Engineer: The target is a DUF4348 domain-containing protein from Mucilaginibacter sp. PPCGB 2223.

Target sequence: MMMACNGRHDKTVLSADKSFDAFFQLFKTDSVFQKSRIIFPLKVFTAGDEGESDTKTVTETRMKFIGLFIDKSEKGIVIKKMLSGNKTNIRFQIQDTGFEEEFTFIKINSKWYLSSVTDNSD

Starting minibinder: MEVLRISSVARSGGESFEDVIYLPVTRDENGEIVIDPDDIFREIERIQKEAKKSGKAELAKKFLKDSLSALFMAFLDLGLSPPSRAELERLD

Co-folded model of the target and the binder:
């Protein structure tokens, strides 16, 4: 009897990838989903030119939920999205602070994943 | 009460700007750390106002950049080079 298998979780994941925006809404708010859509070990680049940036990695067991994404433009937050086919870059900035993080997402087999983070803070 | 304590110092030309940011922490149903963005912005505004009064706007901008980077890196379980630190603290 194959009654324990259901498509509820699979359908939720599939509907989450209907667009990058649908994916990103769930990614921002659901800690289990967020970790399931990160390529581990996650590469974290510190600012610099290609080949000159420092690179660190983060393992799944050590990483905490990234719950700092805010969709409130009135709070001085600027989110710039650069979508190109199977790649989306999200640049998250807080005005007048110099804080900037860039998140690179890639689409693999019709699913979006966070592939790297660039910390542009000096 | 549980808080995230962020400390840093910015230095330039013999001047410095040093402060400590305390952000209240809660946990969601999965035990993950949650910080209210309004608390973050309240601290940003506090520091910007203090810097304007003391004529240290550029140093405070550097301080905020380093402090917010430390906050973000704490979620990645990565450390920053001194002098920036971010750590959980229980205040009882």
């Amino acid at each position: 009897m194959m009654m324990a298998c259901n498509g509820r979780h699979d359908k939720t994941v599939l509907s989450a990838d209907k667009s990058f925006d649908a994916f990103f809404q769930l990614f921002k708010t659901d800690s289990v989903f967020q970790k399931s859509r990160i390529i581990f070990p996650l590469k974290v680049f510190t600012a610099g030119d290609e080949g000159e940036s420092d690179t660190k990695t983060v393992t799944e067991t050590r990483m905490k939920f990234i719950g700092l994404f805010i969709d409130k433009s009135e709070k001085g937050i600027v989110i710039k999205k650069m979508l190109s086919g199977n790649k989306t870059n999200i640049r998250f900035q807080i005005q007048d602070t110099g804080f900037e993080e860039e998140f690179t997402f890639i689409k693999i087999n019709s699913k979006w994943y966070l592939s790297s983070v660039t910390d542009n803070s000096d | 009460m549980e808080v995230l304590r962020i400390s840093s110092v910015a230095r330039s030309g013999g001047e410095s700007f040093e402060d400590v940011i305390y952000l209240p922490v809660t946990r969601d149903e999965n035990g993950e750390i949650v910080i209210d963005p309004d608390d973050i912005f309240r601290e940003i505004e506090r520091i910007q106002k203090e810097a304007k009064k003391s004529g240290k706007a550029e140093l405070a901008k550097k301080f905020l950049k380093d402090s917010l980077s430390a906050l973000f890196m704490a979620f990645l379980d990565l450390g920053l080079s001194p002098p920036s630190r971010a750590e959980l603290e229980r205040l009882d």

All structures and binding changes here are computational predictions rather than measurements.

Which way does binding move if the binder has lysine in place of Glu32, valine in place of Ile44, leucine in place of Phe75 and lysine in place of Asp77?

Analyst: Sharply downward, by prediction. Binder Asp77 forms a salt bridge with target Arg62, whereas lysine sits near the like charge of target Lys64. Binder positions 32 and 75 lose hydrogen bonds to the target backbone, and Val44 no longer reaches target Ile94. Any of these could contribute.

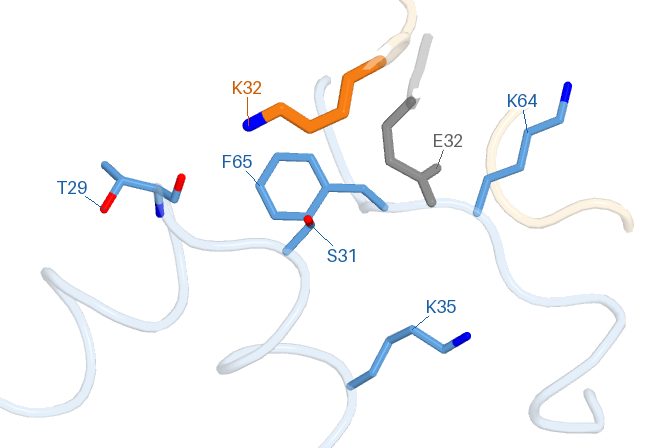
Lysine in place of Glu32 near target Ser31 and Phe65, with the old side chain gray, the new one orange and target residues blue. The close-ups each come from a single predicted structure, whose polar contacts are dashed; the discussion ignores those that don't recur across predictions.

Engineer: For tighter binding, is it worth synthesizing arginine in place of both Lys61 and Ser69?

Analyst: Likely yes: predicted binding improves, and this becomes the parent sequence. Arg69 turns a hydrogen bond with target Asp119 into a salt bridge and reaches target Phe99 and Ser121. Arg61 keeps lysine's contacts, so position 69 seems the likelier source, though neither mutation is tested alone.

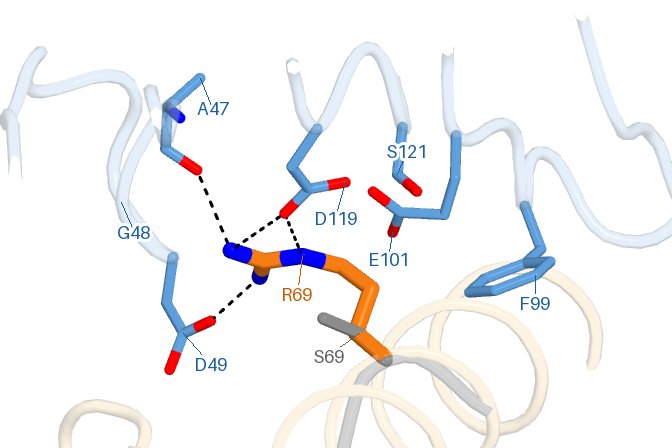
Arginine in place of Ser69, with target Phe99, Asp119 and Ser121.

Engineer: Can I order lysine in place of Gln48 and valine in place of Leu76 without losing binding?

Analyst: No, binding is expected to drop. Leu76 rests against target Val44, Met63 and Ile66, while the shorter valine reaches only Met63, probably underfilling that hydrophobic patch. Position 48 stays peripheral, and binder Lys65 loses a backbone hydrogen bond to target Thr97.

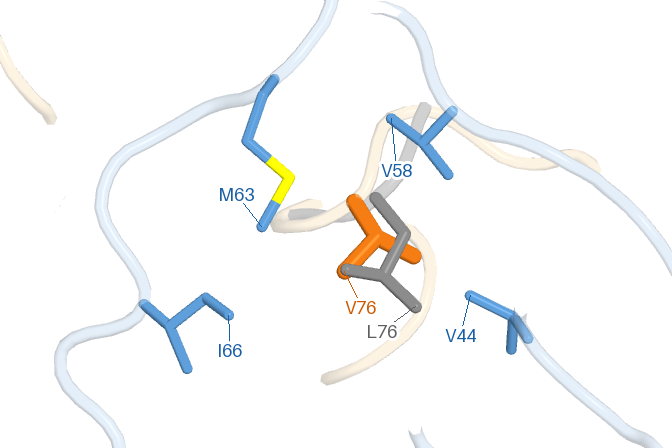
Valine in place of Leu76, with target Val44, Met63 and Ile66.

Engineer: What follows from serine in place of Glu32, tyrosine in place of Arg61, histidine in place of Phe72 and tryptophan in place of Leu76?

Analyst: Decline, predicted to be large. No reliable binding arrangement emerges, so the new contacts are unknown. Binder Phe72 and Leu76 normally cover largely hydrophobic surface, where histidine may be too polar and tryptophan too bulky.

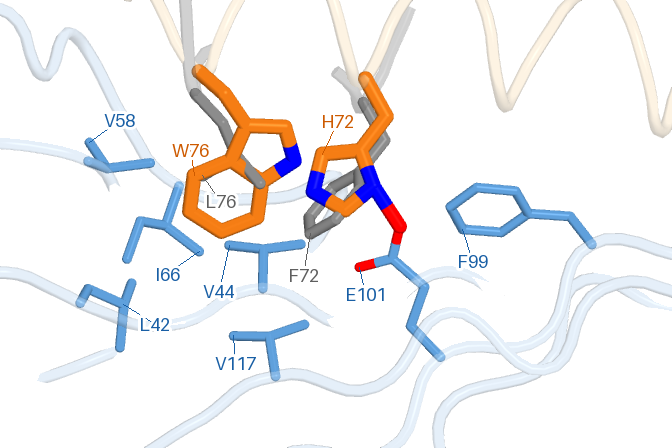
Tryptophan in place of Leu76 and histidine in place of Phe72, with target Val44, Ile66 and Phe99.

Engineer: Where does binding go with lysine in place of Arg61, arginine in place of Lys65, serine in place of Arg69 and proline in place of Ala70?

Analyst: Far downward in the model, and the binder shifts on the target. Ser69 gives up the salt bridge to target Asp119, and Arg65 loses target Ser121 and Asp122. Position 70 has no consistent contact, but proline lacks a backbone amide hydrogen and may distort the binder's second helix.

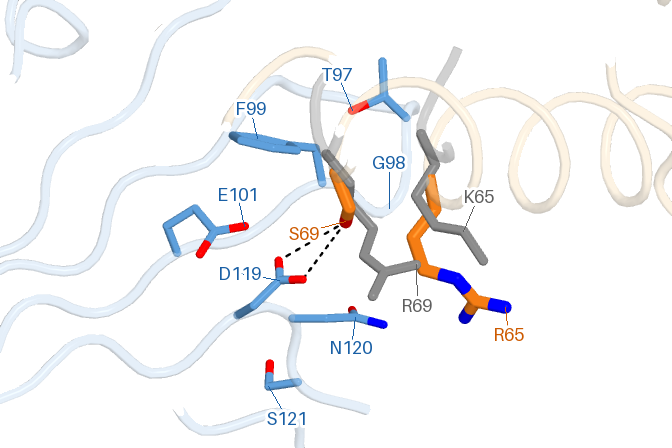
Arginine in place of Lys65 and serine in place of Arg69, with target Thr97, Gly98 and Asp119.

Engineer: Is a design worth making with proline in place of Ile33, glutamate in place of Gln48, tyrosine in place of Leu78 and isoleucine in place of Leu80?

Analyst: No, it is predicted to bind much worse. Leu78 lies against target Val44, Lys56 and Val58, whereas tyrosine only grazes target Arg62. Binder Asp77 also loses its salt bridge. Ile80 picks up target Lys56, apparently too little to compensate.

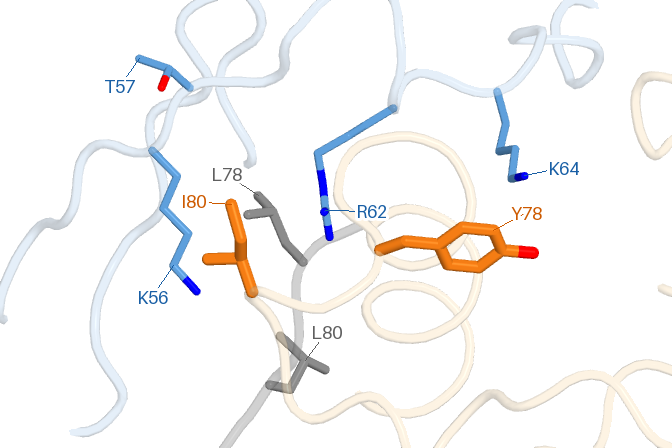
Tyrosine in place of Leu78 and isoleucine in place of Leu80 near target Lys56 and Arg62, with the old binder overlaid on the new pose.

Engineer: Can I safely order tryptophan in place of Leu68 and phenylalanine in place of Pro82?

Analyst: No, computed binding falls steeply. Tryptophan touches target Ile94, Thr97 and Phe99 just as leucine does, and position 82 stays off the interface. The contacts don't explain the loss.

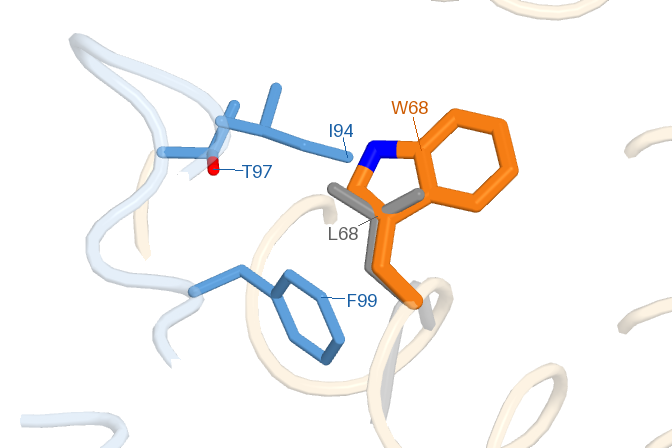
Tryptophan in place of binder Leu68, with target Ile94, Thr97 and Phe99.

Engineer: What verdict describes leucine in place of both Glu32 and Ile33, tyrosine in place of Phe72 and arginine in place of Ala74?

Analyst: Decline, a severe one by prediction, with no trustworthy placement of the binder. In the parent sequence, Phe72 sits among target Phe99, Glu101, Phe103 and Val117. An added hydroxyl might fit poorly there, but the other mutations could matter as much.

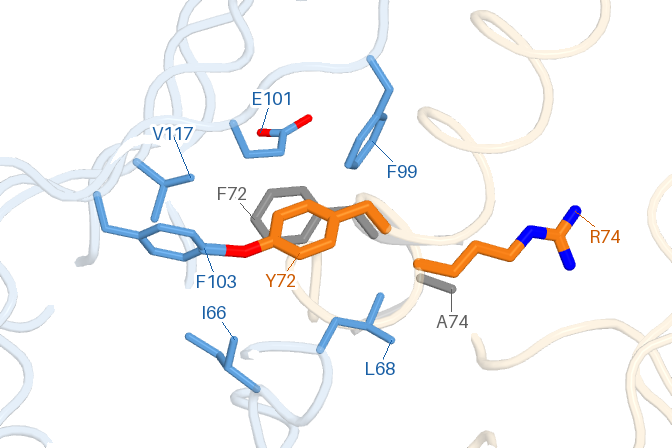
Tyrosine in place of Phe72 and arginine in place of Ala74, with target Phe99, Phe103 and Val117.

Engineer: Which direction does binding take with glutamine in place of Leu68 and glycine in place of Ser81?

Analyst: Steeply downward, the model predicts, and the complex is too uncertain to read. Ser81 only brushes target Asp49, while binder Leu68 meets target Ile94, Thr97 and Phe99. A polar amide plausibly suits that greasy site badly.

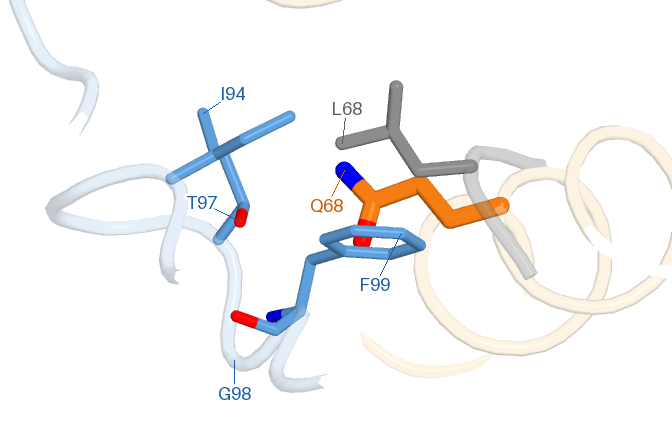
Glutamine in place of binder Leu68, with target Ile94 and Phe99.

Engineer: Does valine in place of Ile35, with glycine in place of Ser81, merit synthesis?

Analyst: Likely yes: modelled binding improves, making this the parent sequence. Neither new residue holds a steady contact, though binder Ile44 gains one with target Ile94, so the cause is unclear. Glycine's presence here suggests that glutamine was the previous design's problem.

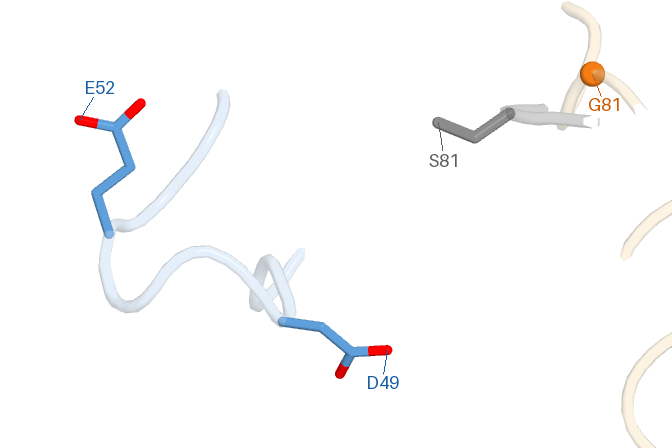
Glycine in place of Ser81, with target Asp49 and Glu52.

Engineer: Could I order tyrosine in place of Phe41 and isoleucine in place of Lys65 without worry?

Analyst: No, a large drop is predicted. Tyr41 keeps the contacts with target Lys75 and Gly76. Ile65 loses target Ser121 and cannot make lysine's hydrogen bond to the backbone of target Asp122, while binder Leu64 leaves target Thr97. New hydrogen bonds elsewhere seem not to compensate.

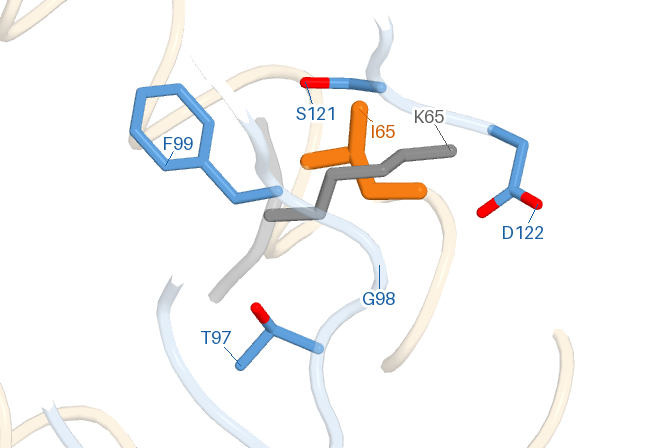
Isoleucine in place of Lys65, with target Gly98, Ser121 and Asp122.

Engineer: What is the verdict on lysine in place of Arg61 and proline in place of Ala70?

Analyst: Decline, computed to be large, with no dependable bound structure. Arg61 has a salt bridge to target Asp122 in the parent sequence, but the starting design docks with lysine there. Helix disruption is the likelier cause, since both designs containing Pro70 fare badly.

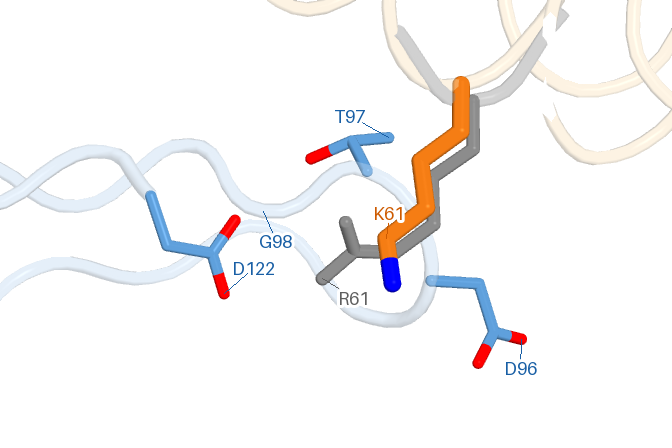
Lysine in place of Arg61 near target Asp96 and Asp122, with the variant overlaid on the earlier design's pose.

Engineer: How does binding move with tryptophan in place of Asp38 and arginine in place of Phe72?

Analyst: Strongly downward, by prediction. Arg72 forms a salt bridge with target Glu101 but abandons target Phe99, Phe103 and Val117, probably a poor trade for aromatic packing. Trp38 also forfeits aspartate's salt bridge to target Lys72.

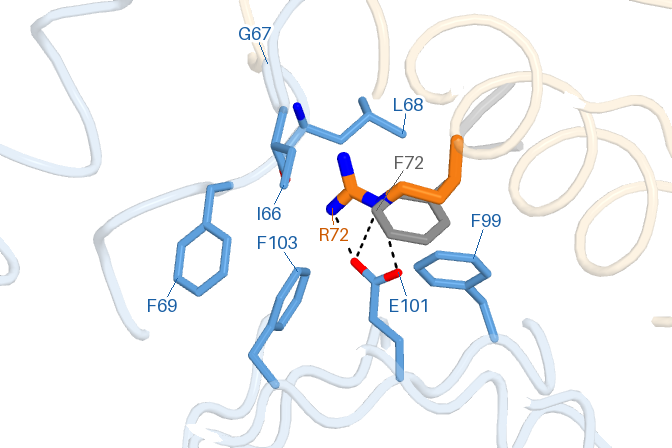
Arginine in place of Phe72, with target Phe99, Glu101 and Phe103.

Engineer: Is it worth synthesizing isoleucine in place of Thr26, methionine in place of Pro37, leucine in place of Phe41 and serine in place of Ala74?

Analyst: Likely yes: predicted binding improves, and all four enter the parent sequence. Pro37 touches target Ile70, whereas the longer, flexible methionine reaches target Leu68, Ile77 and Phe92. Position 41 moves from target Lys75 and Gly76 to Ile77, and binder Val35 gains a backbone hydrogen bond with target Gly67. Positions 26 and 74 make little or no contact, so better hydrophobic packing by the first helix is a plausible explanation.

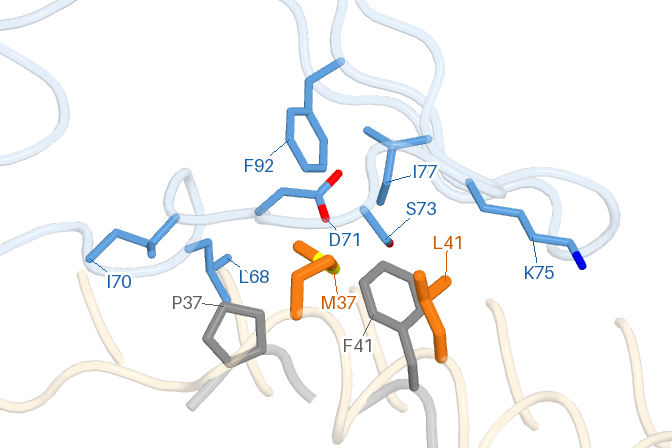
Leucine in place of Phe41 and methionine in place of Pro37, with target Leu68, Ile77 and Phe92.

Engineer: Is binding safe if I order arginine in place of Lys65, valine in place of Leu68, leucine in place of Phe75 and alanine in place of Leu78?

Analyst: No, it is expected to fall sharply. Val68 loses target Thr97, Leu75 loses target Ile66, and Ala78 loses target Val44, Lys56 and Val58. Arg65 adds hydrogen bonds, but shrinking those hydrophobic side chains probably outweighs them.

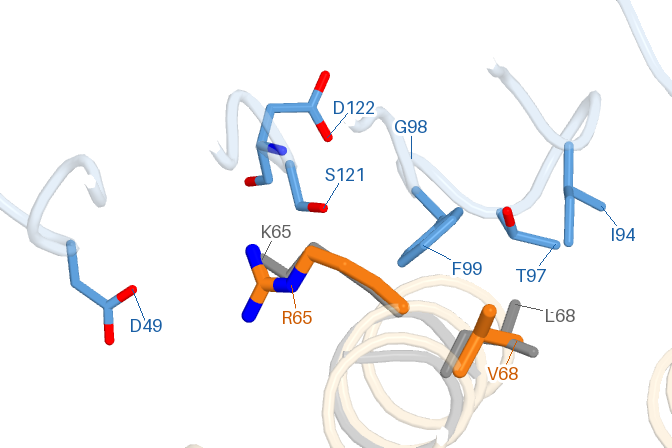
Arginine in place of Lys65 and valine in place of binder Leu68, with target Thr97, Phe99 and Asp122.

Engineer: What is the effect of methionine in place of Phe75 and glycine in place of Asp77?

Analyst: None, or nearly so, in the prediction, and the parent sequence stays. Met75 loses target Ile66 and Leu68 but keeps the backbone hydrogen bond with target Lys64. Gly77 replaces the salt bridge to target Arg62 with a hydrogen bond from its backbone, which may cushion the change.

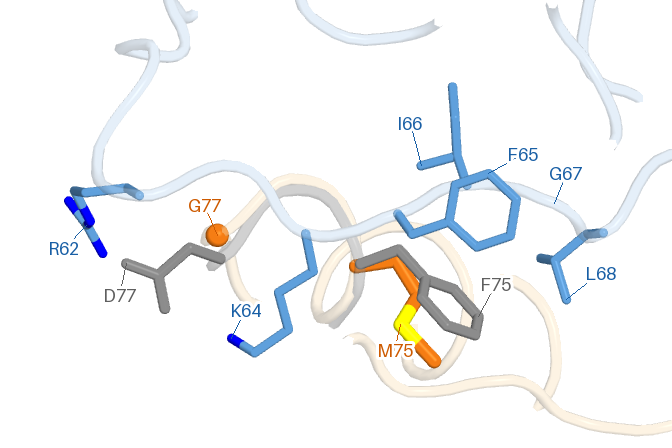
Methionine in place of Phe75 and glycine in place of Asp77, with target Arg62, Lys64 and Ile66.

Engineer: Which way does binding go with glycine in place of Val34 and methionine in place of Phe75?

Analyst: Downward, in the model. Val34 lies against target Phe65 and Ile70, while glycine merely skims target Gly67 and Phe69. Met75 again sheds packing, but the previous design tolerates that, pointing to the missing valine side chain or a looser strand.

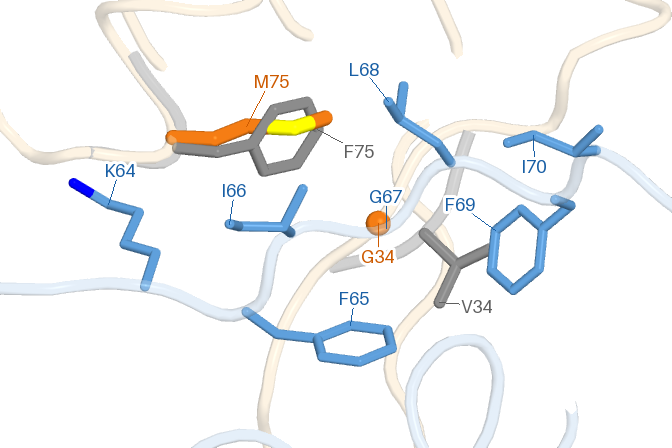
Methionine in place of Phe75 and glycine in place of Val34, with target Lys64, Phe65 and Ile70.

Engineer: For tighter binding, should I synthesize methionine in place of Phe75 with valine in place of Ala86?

Analyst: Probably not; predicted binding is about unchanged, so neither mutation is kept. Met75 retains the backbone bond to target Lys64 and here covers target Ile66, Gly67 and Leu68, apparently standing in for the ring. Position 86 stays off the interface.

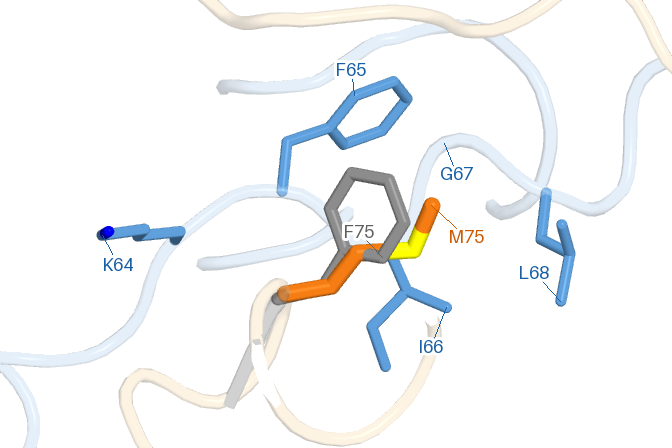
Methionine in place of Phe75, with target Lys64, Ile66 and Leu68.

Engineer: Which design is best overall?

Analyst: The one carrying Ile26, Val35, Met37, Leu41, Arg61, Arg69, Ser74 and Gly81. It is predicted to bind far better than the start, with a confidently modelled interface.

Its sequence: MEVLRISSVARSGGESFEDVIYLPVIRDENGEIVVDMDDILREIERIQKEAKKSGKAELARKFLKDSLRALFMSFLDLGLGPPSRAELERLD

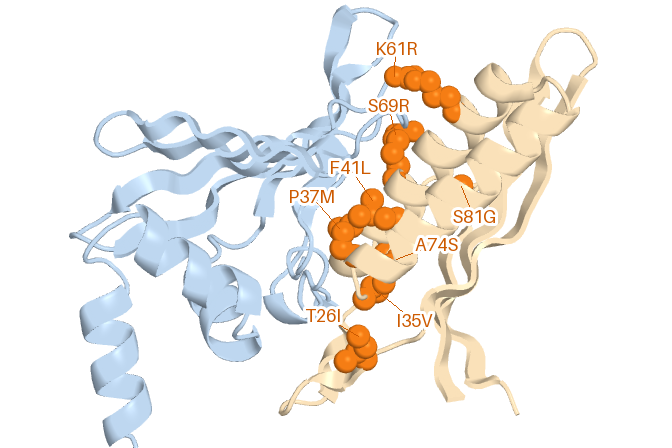
The final complex, with the target pale blue, the binder pale orange and side chains that differ from the start as orange spheres.

Engineer: What does this target want from a binder?

Analyst: The predictions favor a well-fitted hydrophobic face along the binder's second helix and the following loop. That means Leu68 against target Ile94 and Phe99, Phe72 against target Phe99, Phe103 and Val117, and Leu76 and Leu78 around target Val44. Binder position 75 accepts phenylalanine or methionine, both preserving the backbone bond to target Lys64. Binder Val34, Met37 and Leu41 extend the nonpolar surface over target Phe65, Ile70, Ile77 and Phe92.

At the edges, they favor complementary charges: binder Arg69 at target Asp119, binder Lys65 near target Asp122, and binder Asp77 at target Arg62, although one design tolerates glycine at 77.

Because the mutations come in groups, these individual roles are inferences. The predictions argue against proline at binder position 70, lysine at 77, polar replacements at 68 or 72, and shrinking or greatly enlarging the leucines at 68, 76 and 78.